# Fitting a nanobody to a bacterial glutaredoxin domain

A surface rich in charged and polar side chains is hard to grip, because water already satisfies most of its groups. A binder must replace the hydrogen bonds it displaces and make use of what little nonpolar surface is exposed. The target here, a bacterial glutaredoxin domain-containing protein, posed this problem at a site built mainly from a helix and the loop that follows it.

Target sequence: MKHIIVYVKTGCPWCIGVTNLLKEKGVAHEERNVTQNKAFMDEMVQKSGQSKAPTLDIDGHILADSDKEQVAAYLGL

Starting nanobody: QLQLVESGGGLVQAGGSMRLSCAASRNDDILWIGWHRQAPGKQRELVAKIFRGIPNYADSVKGRFTISRDNTKNTVYLQMNSLKVEDTAVYYCAAMLAYTYEEYWGQGTQVTVSS

Computed backbone of the complex, before any changes:
């Protein structure tokens, strides 16, 4: 079972696309909102080098500045 | 509002050493500062950065390159040893401000490693 963290920004359409994809496919994940929490923002930047969302941490593999197509491809969905 | 000026690039023989410098125009809270490079026909890639004082390196340069920061001079250095032809690229200094997360990039300096 993969451990997935999704870093999201409030009102981000690509973030909504990704989280909707994961929910529709029954993929467990934790959402961390970086707009409302600087510690989560700093985590995302530490992992990805970027301040762009959505960013996913999939068992330590970082998929930064992504959309639902990239996430689906990586996870085989 | 943050200016980054690279210096120290040029031509060097394989196996040689070179030191890059990046002078920053101000000493505000920087979340990370470091170096990226772009070889012809390739995507820009991280080389080394200092994130909250902690250095991090690309696997391809570990053990050969060392990043350091002199806060009294607002300058970041990249010491490049045991240079290889594949290290040939334009090297960019880049930084992100802590509270705004704005990215700033230098103009780049060419490093050419000849065999």
């Amino acid at each position: 079972m993969k451990h997935i963290i999704v870093y999201v920004k409030t009102g981000c359409p690509w973030c909504i696309g990704v989280t909707n994809l994961l929910k529709e496919k029954g993929v467990a994940h934790e959402e961390r909102n970086v707009t409302q929490n600087k510690a989560f923002m700093d985590e995302m930047v530490q992992k990805s080098g970027q301040s762009k969302a959505p960013t996913l941490d999939i068992d330590g593999h970082i998929l930064a500045d992504s959309d639902k197509e990239q996430v689906a491809a990586y996870l085989g969905l | 509002q943050l200016q980054l000026v690279e210096s120290g690039g040029g031509l060097v023989q394989a196996g040689g050493s070179m030191r890059l410098s990046c002078a920053a125009s101000r000493n505000d809270d920087i979340l990370w500062i470091g170096w990226h490079r772009q070889a012809p026909g390739k995507q820009r890639e991280l080389v080394a950065k200092i994130f909250r004082g902690i250095p991090n390196y690309a696997d391809s340069v570990k053990g050969r390159f060392t990043i350091s920061r002199d806060n009294t001079k607002n300058t970041v250095y990249l010491q490049m040893n045991s240079l290889k032809v594949e290290d040939t690229a334009v090297y960019y200094c880049a930084a992100m401000l802590a509270y705004t997360y704005e990215e700033y990039w230098g103009q780049g300096t060419q490093v050419t490693v000849s065999s």

All structures and binding effects described here were computed, and none was measured. Each variant was compared with the template, meaning the best design up to that point. Mutations always refer to the nanobody, and residues are numbered sequentially along each chain, not by an antibody scheme.

1. E103->H, in CDR3, reduced predicted binding relative to the starting design. It replaced a negative carboxylate with a mostly neutral ring. Neither design could be placed on the target with confidence, so no particular contact explained the loss.

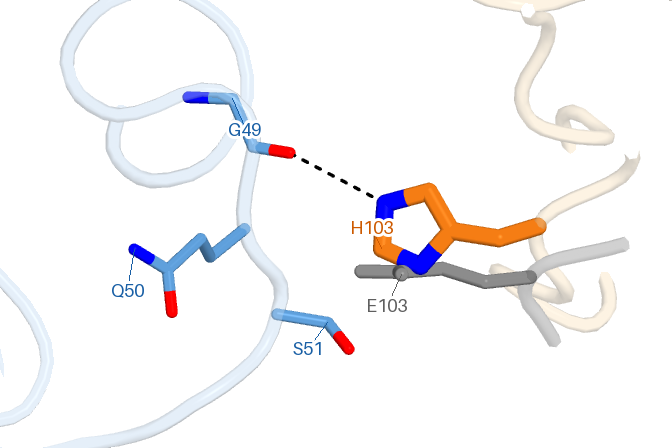
E103->H is shown with the old side chain in gray, the new one in orange, and target G49, Q50 and S51 in blue. Each close-up shows one of several predicted models, with close polar atoms joined by dashes; the text goes by what most predictions agree on, which may be fewer bonds.

2. With F51->I, in CDR2, predicted affinity fell. Both side chains are hydrophobic, so the flat ring or greater size of phenylalanine may have mattered, although there was no reliable model of either complex to support this.

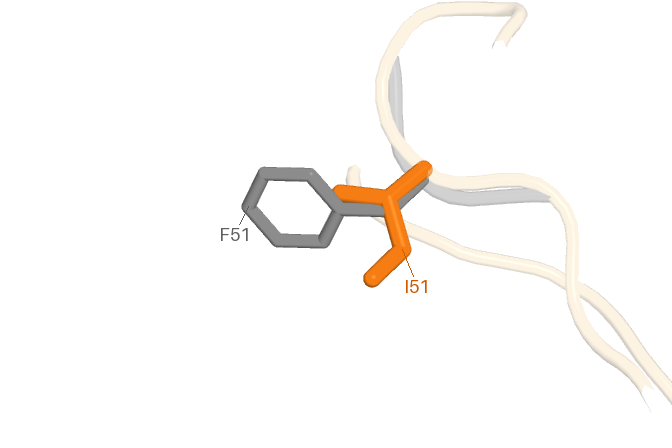
F51->I is shown with the old binder laid onto the new pose and no target residue near enough to draw.

3. L31->V/F51->H/R52->Q left predicted binding essentially unchanged. The variant shortened a hydrophobic side chain in CDR1, while in CDR2 it introduced a more polar ring and removed a positive charge. Its placement remained uncertain, and the mutations could have been individually harmless or have offset one another. The starting design stayed as the template.

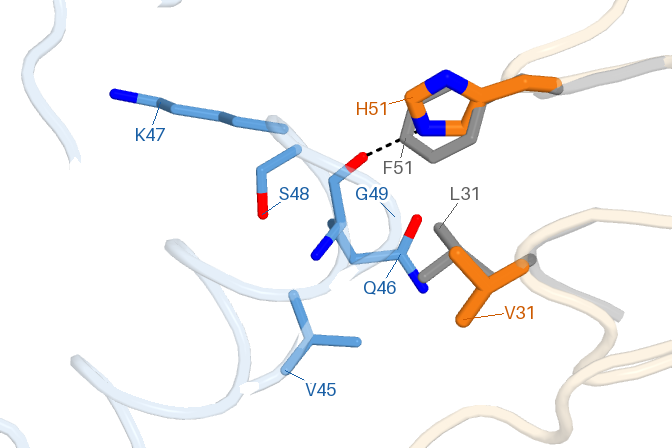
F51->H and L31->V are shown near target V45, Q46, K47, S48 and G49, with the old binder laid onto the new pose.

4. Predicted affinity fell with W32->R/M96->Y/Y101->H. This put a charge in place of a large aromatic group in CDR1, and in CDR3 it exchanged a flexible chain for a bulky ring and a tyrosine for a smaller ring. Without a dependable binding geometry, the loss had no structural explanation, nor could it be assigned to one mutation.

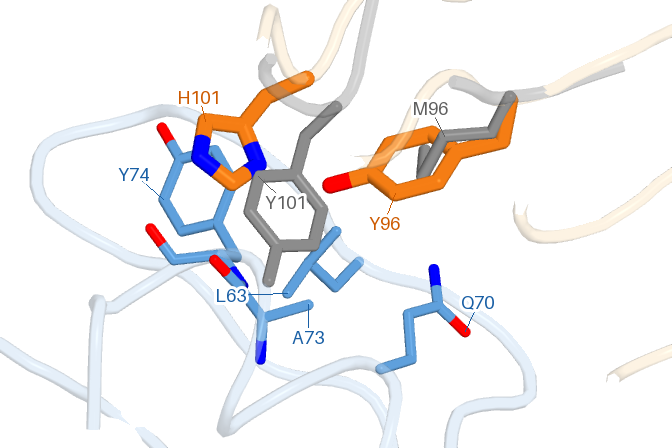
Y101->H and M96->Y are shown near target L63, Q70, A73 and Y74, with the old binder laid onto the new pose.

5. For Y101->W, predicted binding was reduced. Tryptophan kept this CDR3 position aromatic but added bulk and removed the hydroxyl. Aromatic character alone was apparently insufficient, though the modelled complex was too uncertain to show why.

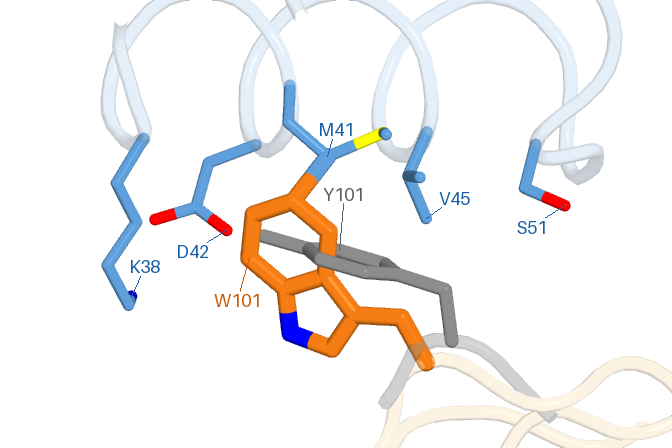
Y101->W is shown with target K38, M41, D42, V45 and S51.

6. W32->M/K49->N/Y101->D lowered predicted affinity. The variant removed aromatic rings from CDR1 and CDR3 and became more negative, losing a CDR2 lysine and gaining an aspartate. No trustworthy contacts were available to separate the effects of shape and charge.

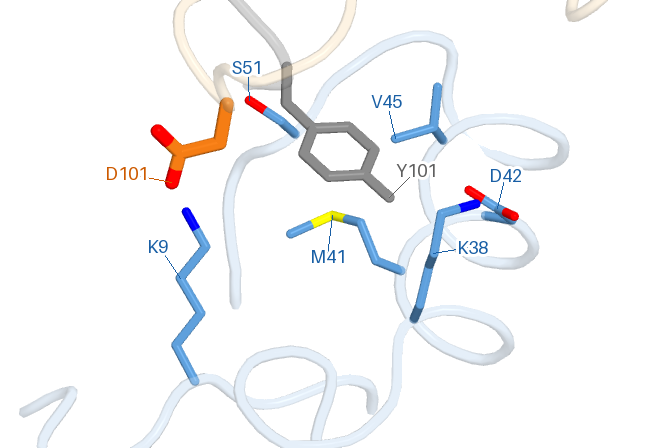
Y101->D is shown with target K9, K38, M41, D42, V45 and S51.

7. With A98->D, in CDR3, predicted affinity rose. The nanobody now took up a definable position, in which the new aspartate formed a salt bridge with K38 on the target helix. It also lay near the target's D42, a like charge, so the attraction may have outweighed some repulsion. This variant became the template.

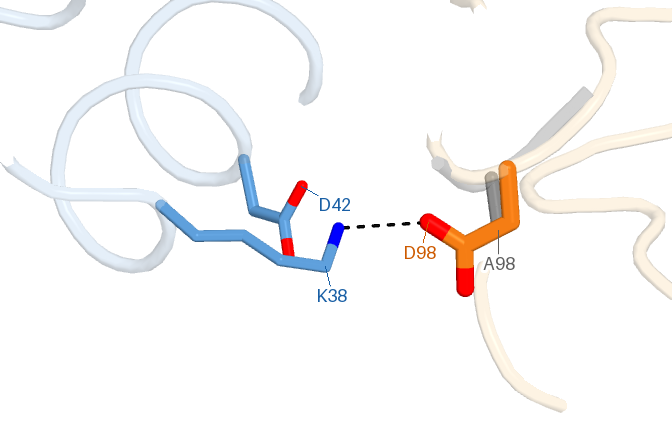
A98->D is shown with target K38 and D42.

8. W32->L/M96->I/D98->R greatly improved predicted binding. Where the nanobody's W32 had only grazed target V45 and G49, leucine packed against both. Isoleucine at 96 kept methionine's contacts with target V45 and Q50 and extended them to G49 and S51. Nanobody framework residue H36 also settled against target G49 and Q50, hydrogen bonding to the G49 backbone. Meanwhile, arginine at 98 found no lasting partner, so the salt bridge was gone, and nanobody Y99 and Y101 stopped packing against target K38 and S51, respectively. Compact aliphatic side chains plausibly allowed a closer fit at the end of the helix, where glycine leaves the backbone accessible, but no mutation could be credited alone. All three were carried forward.

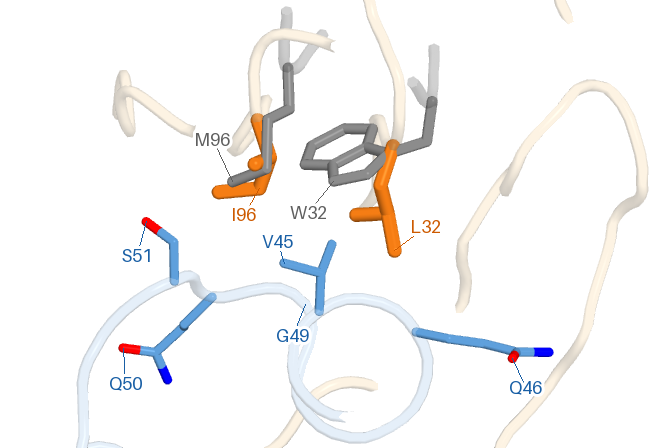
M96->I and W32->L are shown with target V45, Q46, G49, Q50 and S51.

9. Predicted affinity fell sharply with E103->R. In the template, the glutamate lay against target Q50 and K52, hydrogen bonded to the backbone and side chain of S51, and formed a salt bridge with K52. Arginine cannot accept hydrogen bonds as a carboxylate does and would be expected to repel the lysine. The variant could no longer be positioned reliably.

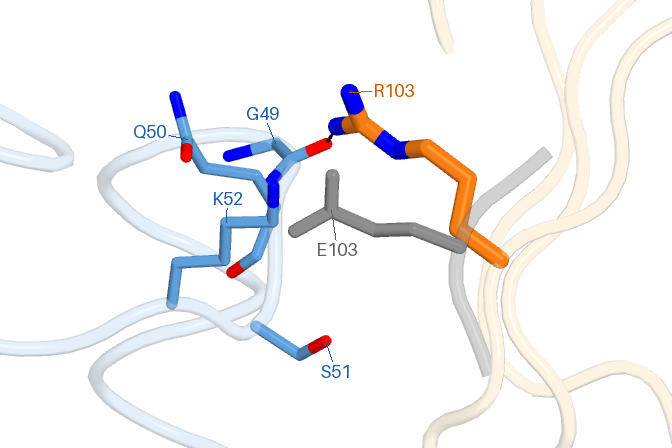
E103->R is shown with target G49, Q50, S51 and K52.

10. F51->I, made this time in the current template, reduced predicted binding. Isoleucine still touched target Q46, as phenylalanine had, but nanobody L31 lost its contact with target V45, while nanobody Q43 gained one with target Q70. Replacing the flat ring with a branched chain may have shifted how the nanobody sat on the helix.

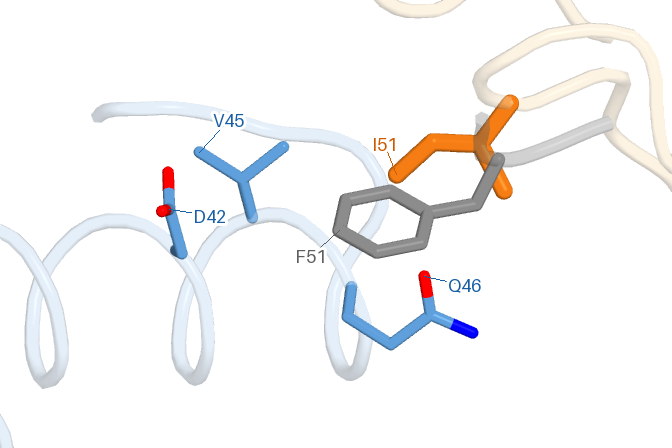
F51->I is shown with target D42, V45 and Q46.

11. I96->V raised predicted affinity. Valine, one carbon smaller, kept the packing against target V45 and Q50 but no longer reached G49 or S51, and nanobody H36 lost its hydrogen bond to the target's G49 backbone. These losses did not explain the gain, though the smaller side chain may have fitted with less strain. The variant became the template.

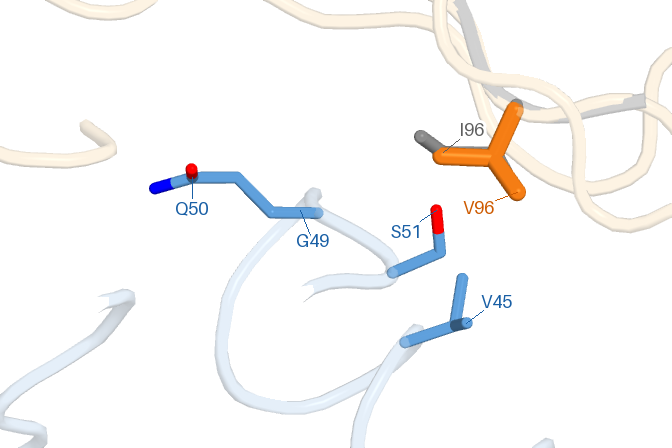
I96->V is shown with target V45, G49, Q50 and S51.

12. With L31->F/R52->H/E103->H, predicted binding was greatly reduced. In the template, nanobody L31 had rested on target V45, R52 had paired with target D42, and E103 had held the target loop. The variant had no well-defined binding mode. Losing the glutamate was a likely contributor, given variants 1 and 9, but the other mutations may have added to the cost.

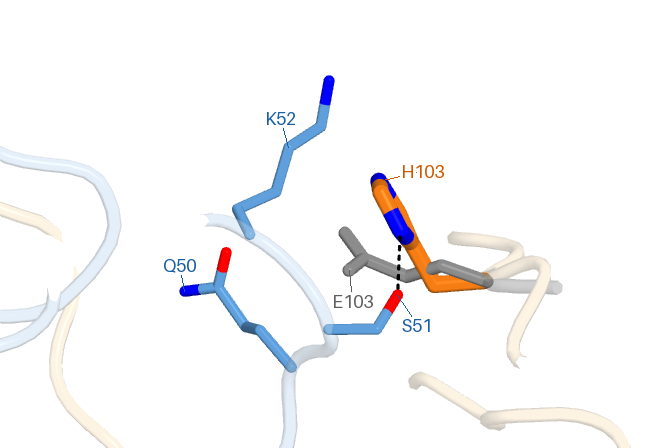
E103->H is shown with target Q50, S51 and K52.

13. L32->F/R52->N/V96->Y caused a large fall in predicted affinity. The leucine had fitted against target V45, Q46 and G49, the valine against V45 and Q50, and the arginine had formed a salt bridge with D42. Larger rings at 32 and 96 may have crowded the space around target V45. This remained an inference, since the mutations came together and the new complex could not be modelled with confidence.

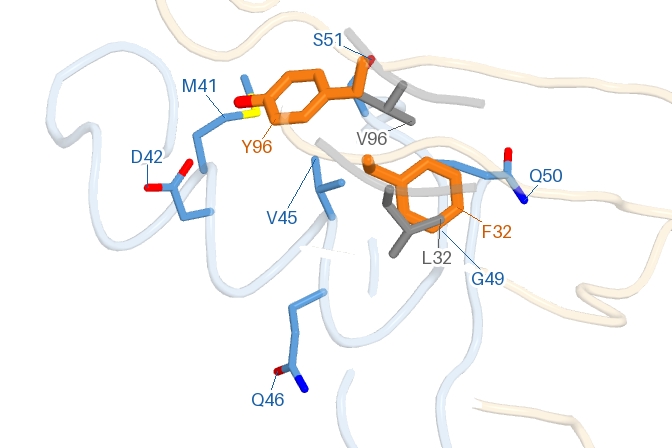
V96->Y and L32->F are shown with target M41, D42, V45, Q46, G49, Q50 and S51.

14. Predicted binding was reduced by R52->W. The salt bridge to target D42 disappeared, and tryptophan made no consistent contact in its place. Nanobody Y101 gained a hydrogen bond to target K38, which evidently did not compensate. A bulky, largely nonpolar ring seemed poorly suited to a position facing an aspartate.

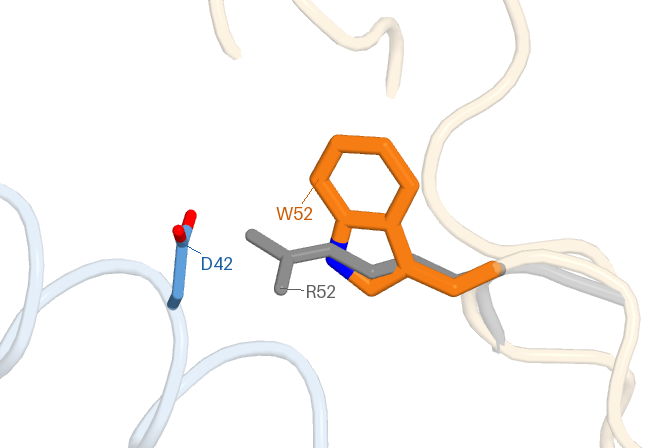
R52->W is shown with target D42.

15. With L31->G, predicted affinity fell. Leucine had packed against target V45, whereas glycine had no side chain to offer and may also have loosened CDR1. The hydrogen bond between nanobody Y101 and target K38 appeared here too, again without a net benefit.

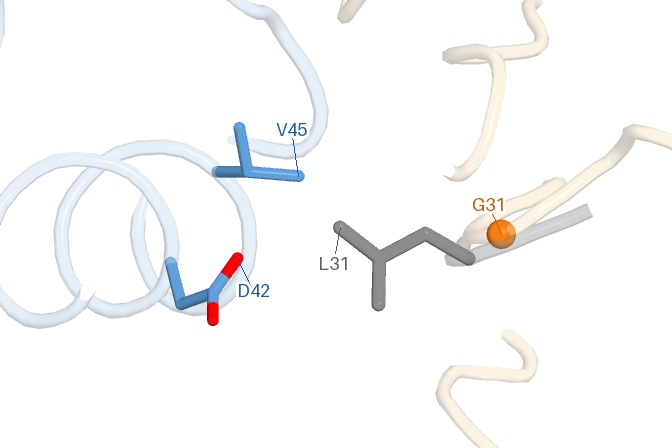
L31->G is shown with target D42 and V45.

16. After R52->Q, predicted binding was about the same, and the template was retained. Glutamine only brushed target D42, so the arginine's salt bridge was apparently worth little, as is common for ion pairs that compete with water. This suggested that the loss in variant 14 owed more to introducing tryptophan than to removing the charge.

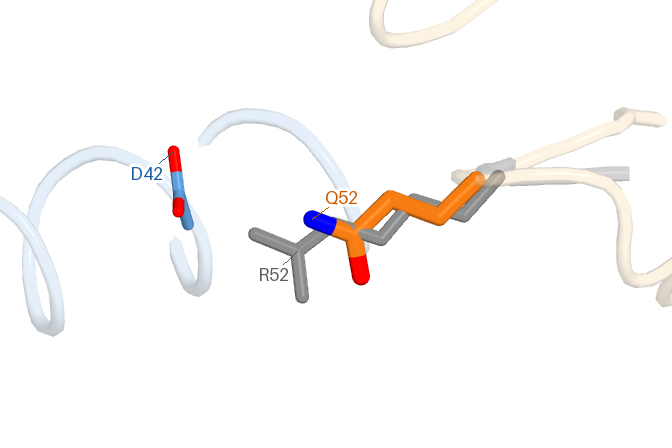
R52->Q is shown with target D42.

17. E103->Y greatly reduced predicted binding. Tyrosine still lay against target K52, but the salt bridge, the hydrogen bonds to target S51 and the packing on Q50 were all lost. Together with the histidine and arginine variants, this suggested that the target loop favored a carboxylate, and that merely filling the space was not enough.

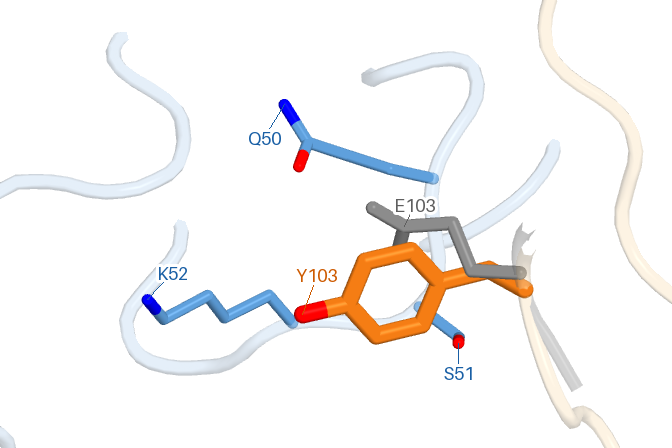
E103->Y is shown with target Q50, S51 and K52.

The best design overall was variant 11, which differed from the start by W32->L/M96->V/A98->R. Its predicted binding was greatly improved over that of the starting nanobody, although its interface was modelled with only moderate confidence.

Final nanobody: QLQLVESGGGLVQAGGSMRLSCAASRNDDILLIGWHRQAPGKQRELVAKIFRGIPNYADSVKGRFTISRDNTKNTVYLQMNSLKVEDTAVYYCAAVLRYTYEEYWGQGTQVTVSS

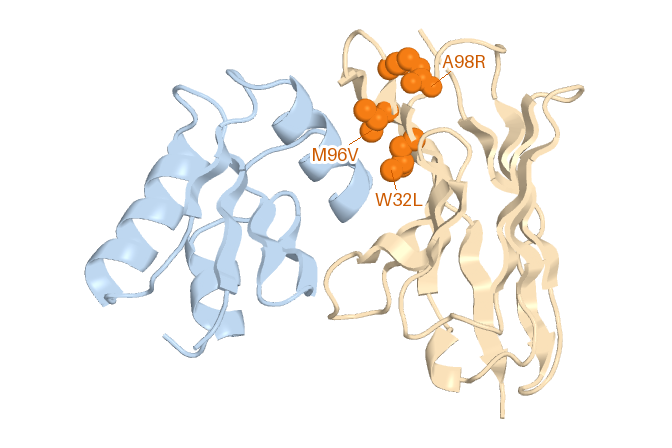
The whole final complex is shown with the target in pale blue, the nanobody in pale orange, and the side chains that differ from the start as orange spheres.

The predictions favored a binder that met the target's Q50 to K52 loop with an acidic side chain. Glutamate at nanobody position 103 supplied both hydrogen bonds and a complementary charge, and every replacement tried lowered predicted affinity. Around target V45, they favored aliphatic side chains of modest size: leucine at nanobody positions 31 and 32, and valine at 96. The support for L32 came only from combined mutations.

Along the helix, the preferred nanobody residues were F51, against target D42 and Q46, and Y101, which covered target M41 and V45 and hydrogen bonded to D42 and, through the backbone, to S51. Nanobody K49 hydrogen bonded to the target's Q46 backbone, and framework residues H36, L46 and W105 lined the target from S48 to Q50, though none of these was mutated alone. Nanobody position 52 accepted either arginine or glutamine, and position 98 made no steady contact in the best design.

The changes to avoid, on these predictions, were removing the nanobody's carboxylate at 103, stripping the side chain from 31, trading the ring at 51 for isoleucine, placing tryptophan at 52 or 101 and, less certainly, putting bulky aromatic groups at 32 and 96.